Sequence variation in a minibinder against a pyridoxamine 5'-phosphate oxidase domain protein

The target was a bacterial pyridoxamine 5'-phosphate oxidase N-terminal domain-containing protein.

Target sequence: MRWDGFEQACPEIATLARERFAKDEVVLVGTIRRDGSPRISPNECDFAAGRLFVSMMWRSKKALDLLRDPRVVVHSTPSDRMNPGGDIKLYGSVVDERDPAVREAFRDAIRARIDWAPDEPEFHCFSVDVEQAGYVRFSQDTFEIWRWTPDAGFSTELRPND

Starting minibinder sequence: GMSREERRALAALIDEILEANGLKYLSDVAQLTEPQFRRFRDILVAGLQGFSPSAQWLAMSALEDENPHD

Computed backbone of the complex, before any changes:
């Protein structure tokens, strides 16, 4: 589902993702290469027009992967002791946004963020449709898991880390 | 994270190196010979001096994804 639909369906994970992705401005994007092998690339993201954008430079290899096979994973940057926010995972597919109004909304968002925007038509305006989501955080004594699927909805699990 | 100013500076740096090589897009580095690609990479590494680790990681990963050479 589109980000705004996912946000209504799972505000718990969507709120975390908005905060973490806005703070980091970079995510990891998993795509499928021509031979079916995985690619993982850092990618900027932007929220606008009810969408999560992972827009890409014109004809980059990761963009060509998504044009061939739209299946995608979006993962927060790895946490560490200096940044212990846990790991967010979004599974789904990209939409190649062709509507000029949507493309301009993305350009407005990135311009507001960094005072620069790519020129039309030569960028790939991808938005993420979320089909499954997860979040994992651990501390010294506990292991926290959040899950969402459209069929099961939102669920949590807290496990002892022994 | 990158600041707003740092991200803008990163975009400008990449555009400058592309223009110096007669290229329009980062994906166009696939047209470079191996020595030309290494030179492009060396110039980018030098220009990234003083950028945050996040900015360096983003730029170098993006370039290497487009590397046509082994």
């Amino acid at each position: 589902m589109r980000w705004d639909g996912f946000e209504q369906a799972c505000p718990e994970i969507a709120t975390l993702a908005r905060e973490r992705f806005a703070k980091d401005e970079v995510v990891l994007v998993g795509t499928i290469r021509r031979d079916g092998s995985p690619r993982i690339s850092p990618n900027e993201c932007d929220f606008a027009a009810g969408r999560l954008f992972v827009s890409m430079m014109w004809r980059s290899k990761k963009a060509l992967d998504l044009l061939r096979d739209p299946r995608v994973v979006v993962h927060s940057t790895p946490s560490d002791r200096m940044n212990p926010g846990g790991d967010i995972k979004l599974y789904g597919s990209v939409v190649d946004e062709r509507d000029p109004a949507v493309r301009e909304a993305f350009r407005d968002a990135i311009r507001a963020r960094i005072d620069w925007a790519p020129d039309e038509p030569e960028f790939h305006c991808f938005s993420v449709d979320v089909e499954q989501a997860g979040y994992v955080r651990f501390s010294q004594d506990t292991f926290e898991i959040w899950r969402w699927t459209p069929d099961a909805g939102f669920s949590t699990e807290l496990r002892p880390n022994d | 994270g990158m600041s707003r100013e740092e991200r803008r500076a990163l975009a400008a740096l990449i555009d400058e190196i592309l223009e110096a090589n007669g290229l329009k897009y980062l994906s166009d580095v696939a047209q470079l010979t191996e020595p030309q690609f290494r030179r492009f990479r060396d110039i980018l590494v030098a220009g990234l001096q003083g950028f945050s680790p996040s900015a360096q990681w983003l730029a170098m990963s993006a370039l290497e994804d487009e590397n046509p050479h082994d």

All structures and binding outcomes below were predicted, with no experimental measurements behind them.

According to the structural model, the binder mutations S61->Y and E66->T greatly decreased binding. In helix 4, S61 had rested against target P42, while E66 had hydrogen-bonded to the backbone of target K61. The variant could not be placed reliably. Tyrosine may have been too bulky, but neither mutation was tested alone.

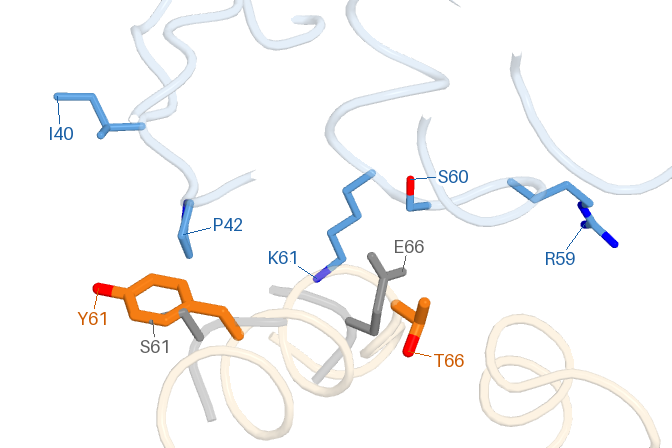
S61->Y and E66->T near target P42, S60 and K61, with old side chains gray, new ones orange and target residues blue. These views use one predicted model apiece and draw its polar contacts as dashes; the text goes by what most predictions agree on, which may be fewer bonds.

Set against the starting design, the Y25->V variant showed far inferior predicted binding. This loop tyrosine had lain against target W58 and hydrogen-bonded to target E122. Valine has neither its ring nor its hydroxyl, which may explain why no dependable complex emerged.

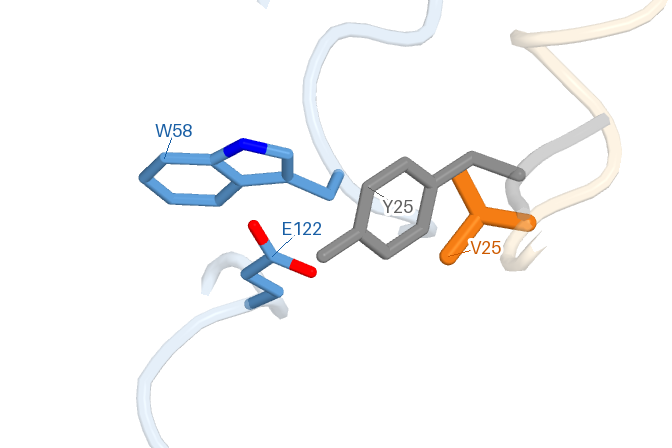
Y25->V beside target W58 and E122.

Incorporating K24->Q was predicted to reduce affinity sharply. The loop lysine had formed a salt bridge with target E122, which neutral glutamine cannot reproduce. The binding mode became uncertain, suggesting that the starting design depended on this charge pair.

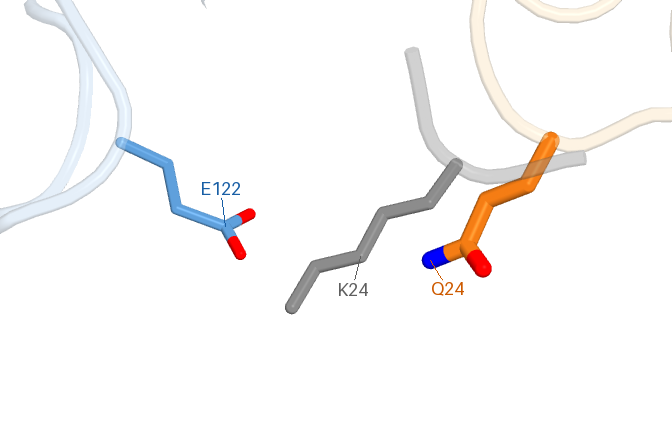
K24->Q beside target E122.

In the model, R4->K, S61->R and E66->K together greatly weakened binding. R4 in helix 1 had contacted target A112, R113 and I114, but the new contacts could not be established. One possible cause was the positive charge added to helix 4, near target K61.

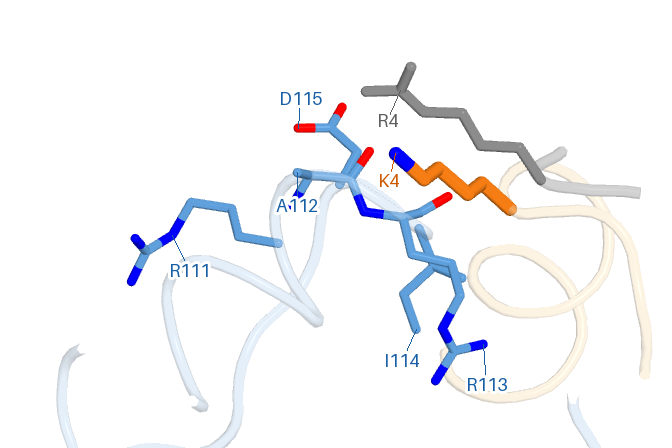
R4->K, overlaid on the earlier pose, near target residues R111 to D115.

The variant carrying A11->I and S54->F was superior to the starting design in predicted binding and became the current lead. Neither original residue had touched the target consistently, whereas I11 in helix 1 reached target W116 and F54 in helix 4 met target V26. Burying these hydrophobic surfaces probably helped, although their contributions were not separated.

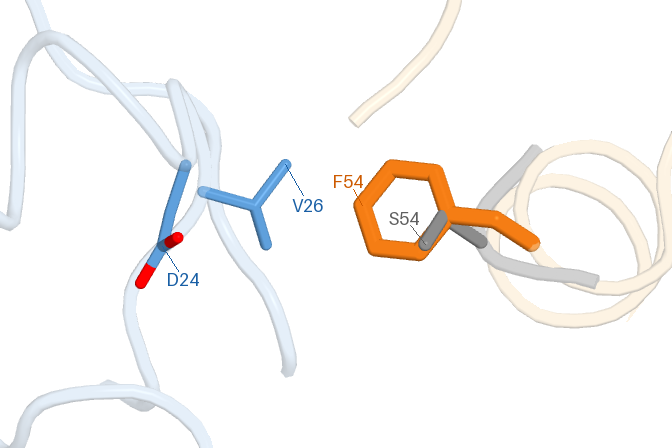
S54->F near target D24 and V26.

Adding A30->Q was predicted to boost affinity, and the mutation was carried forward. Alanine in helix 2 had made no lasting contact. The longer glutamine hydrogen-bonded to the backbone of target R59 and lay against target K61, apparently supplying the reach and polarity that this loop's main chain could use.

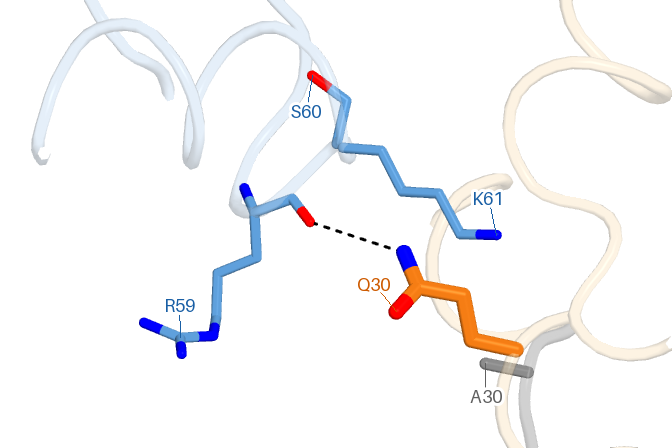
A30->Q near target R59, S60 and K61.

The model indicated that R8->A with Y25->K greatly decreased binding. R8 in helix 1 had formed a salt bridge with target D115, and Y25 had engaged target W58 and E122. No trustworthy arrangement was found. Given the valine result, losing the tyrosine may have been sufficient.

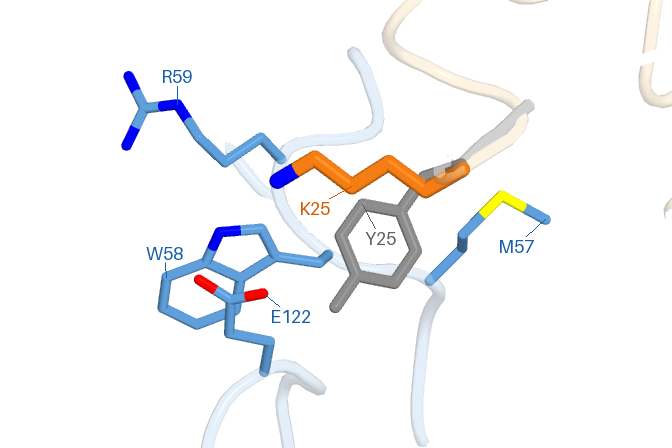
Y25->K, overlaid on the earlier pose, near target W58 and E122.

Compared with the current lead, the variant combining R7->H, S27->E and D65->A had far poorer computed binding. The mutations replaced a salt bridge from R7 to target E44 and hydrogen bonds from S27 to the target W58 backbone and from D65 to target S41. With three helices altered and no reliable structure, the loss could not be apportioned.

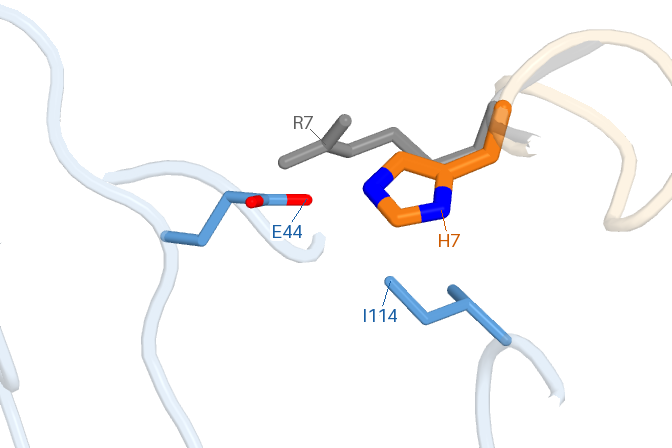
R7->H, overlaid on the earlier pose, near target E44 and I114.

Introducing Y25->E was expected to lower affinity severely. The model did not settle on a complex, but glutamate would remove the ring beside target W58 and bring negative charge toward target E122. Since hydrophobic, basic and acidic replacements all accompanied large losses, the missing tyrosine was the simplest shared explanation.

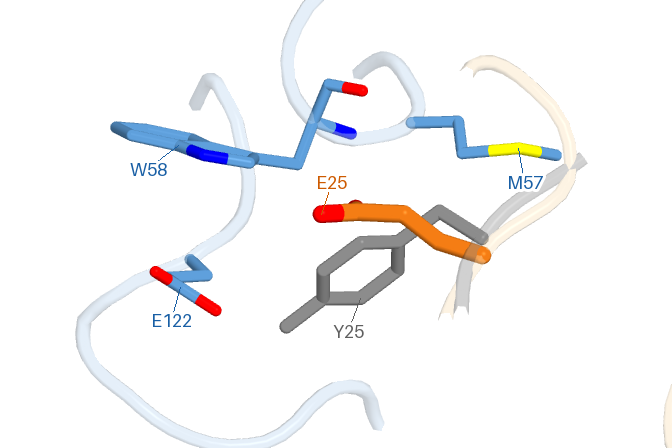
Y25->E, overlaid on the earlier pose, near target M57, W58 and E122.

According to the model, R4->K, Q31->R and E66->L increased binding, and all three entered the current lead. K4 lost a hydrogen bond to the backbone of target R113 but kept the salt bridge to target D115. L66 exchanged a hydrogen bond to target K61 for packing against target M57, a plausible partner for leucine, while position 31 remained outside the interface. Elsewhere, Y25 gained contacts with target D119, E120 and P121, and the salt bridges of R8 and K24 disappeared. No single mutation could be credited.

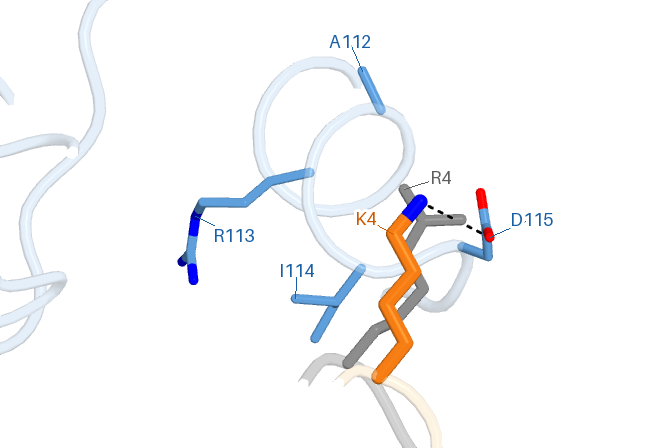
R4->K near target R113, I114 and D115.

The R7->G variant was inferior to the current lead in modelled binding. Arginine had paired with target E44 and leaned on target I114, whereas glycine made no stable contact. These interactions apparently outweighed any repulsion from nearby target R113, and glycine may also have loosened helix 1.

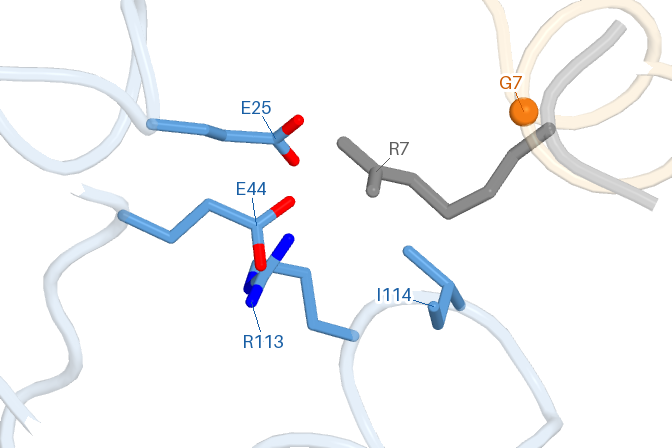
R7->G near target E44, R113 and I114.

Incorporating R7->K and Q30->E was predicted to reduce affinity. K7 preserved the contacts with target E44 and I114. Q30, which by now hydrogen-bonded to the backbone of target W58, gave way to a glutamate that formed a salt bridge with target R59. That charge pair may have been a poor substitute for the amide's hydrogen bond, although K7 could also have contributed.

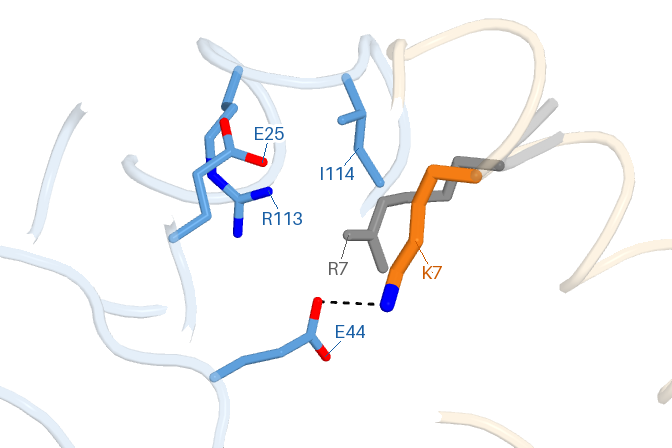
R7->K near target E44, R113 and I114.

In the structural model, M2->R decreased binding. Near the binder's N terminus, the M2 backbone had hydrogen-bonded to target E25, whereas arginine bonded to the backbone of target D24. K4 also ceded its salt bridge with target D115 to R8, suggesting a less favorable seating of helix 1.

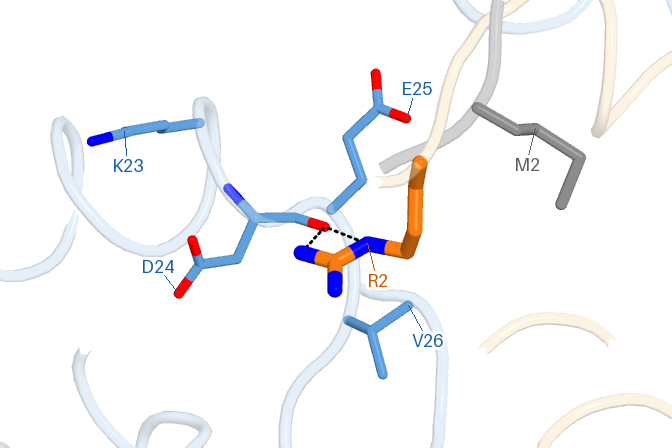
M2->R near target D24 and E25.

Set against the current lead, the variant with Q30->A and P53->K had weaker predicted binding. Alanine lost the contacts with target W58 and R59, and D65 lost its hydrogen bond to target S60. Position 53 had no steady partner before or after, so the earlier gain from glutamine made its removal the likelier cause.

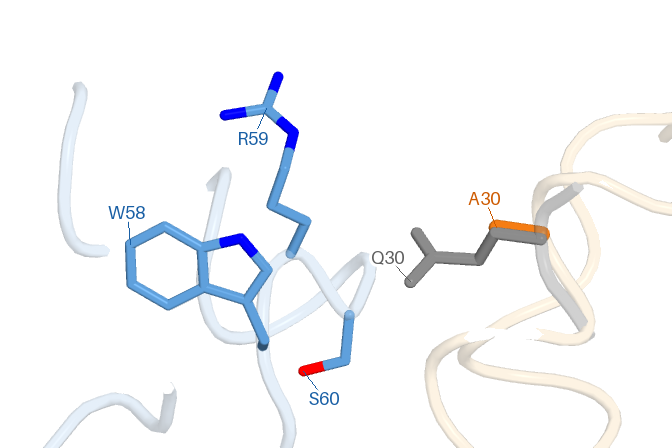
Q30->A near target W58, R59 and S60.

Introducing M2->Q lowered the expected affinity. Glutamine only grazed target E25, without the former backbone hydrogen bond. Y25 also lost its packing against target E120 and P121, and new polar contacts from K4, R8 and Y25 apparently did not compensate.

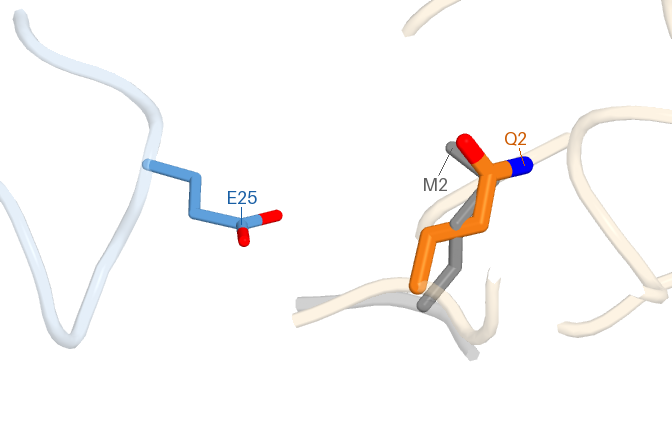
M2->Q beside target E25.

The model indicated that Y25->H, Q30->W and W57->M together decreased binding. H25 retained only target D119, and W30 touched target R59 without the hydrogen bond to target W58. In helix 4, W57 had spanned target V26, L28 and P42, of which methionine reached only the proline. Any of these reductions could have mattered.

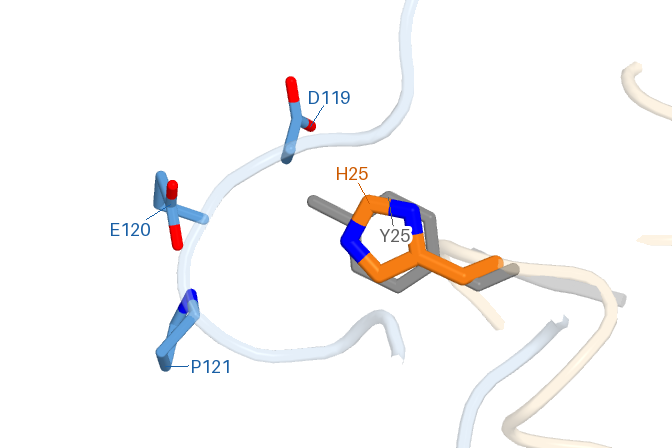
Y25->H near target D119, E120 and P121.

The variant combining F54->Q, L66->R and N67->Q was far inferior to the current lead in computed binding. F54 had covered target V26, L66 had met target M57 and S60, and the N67 backbone had bonded to target K61. The variant's placement was uncertain, but putting polar side chains at two hydrophobic contacts was a plausible cause.

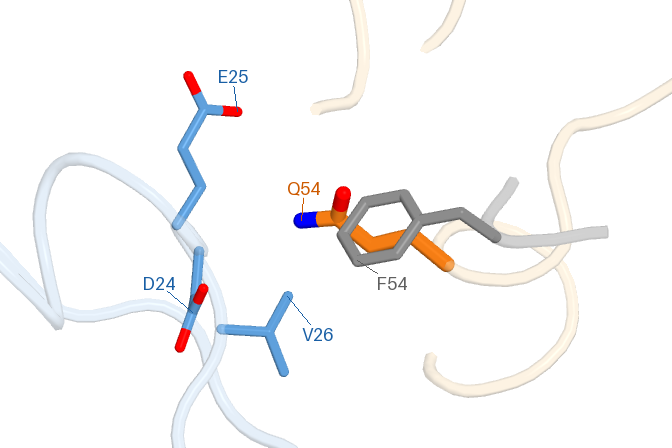
F54->Q near target D24, E25 and V26.

Incorporating K4->L was predicted to leave affinity essentially unaltered, and lysine was retained. Leucine still lay against target I114 but lost the salt bridge to target D115. R8 took up that pairing, which may have offset the loss.

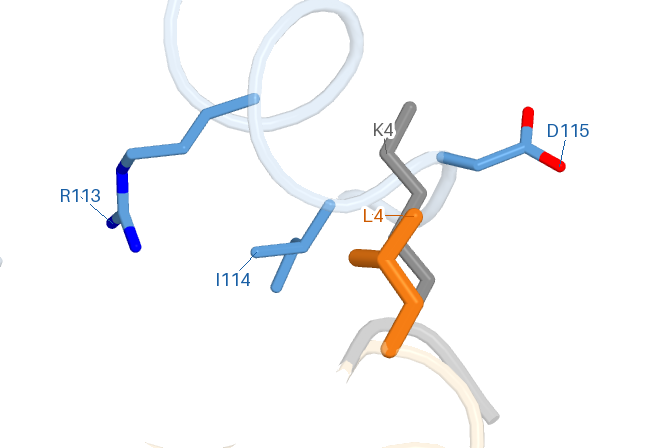
K4->L near target R113, I114 and D115.

The best design overall carried R4->K, A11->I, A30->Q, Q31->R, S54->F and E66->L, and its predicted binding was far better than that of the starting design.

Final sequence: GMSKEERRALIALIDEILEANGLKYLSDVQRLTEPQFRRFRDILVAGLQGFSPFAQWLAMSALEDLNPHD

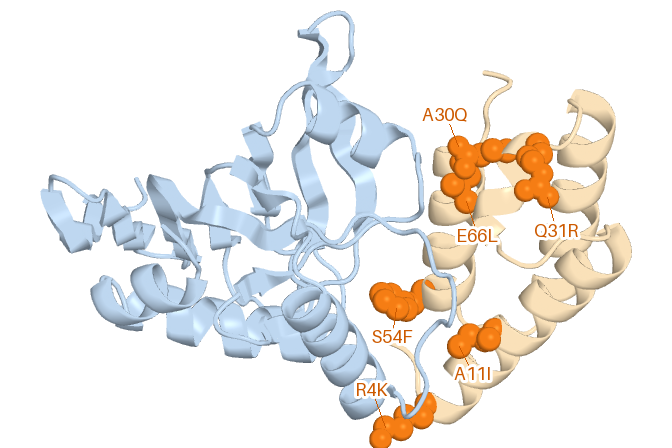
The final complex, with the target pale blue, the binder pale orange and side chains that differ from the start as orange spheres.

Taken together, the predictions favored a binder that covered the target's hydrophobic patches, with I11 on target W116, F54 on target V26, W57 across target V26, L28 and P42, and L66 on target M57, although these preferences came from combined mutations. Single mutations supported tyrosine at position 25, glutamine at 30 for the backbone around target W58, arginine at 7 opposite target E44, and methionine at 2. Position 4 accepted lysine or leucine against target I114, with either K4 or R8 pairing with target D115. K24 mattered in the starting design, although its salt bridge was absent from the final complex.

The predictions disfavored replacing Y25, shortening Q30 or removing the R7 side chain. Less directly, they argued against bulky residues at position 61 and against polar or basic replacements for F54 and L66. A new salt bridge or hydrogen bond was no assurance of better predicted binding when established packing or backbone contacts were lost in exchange.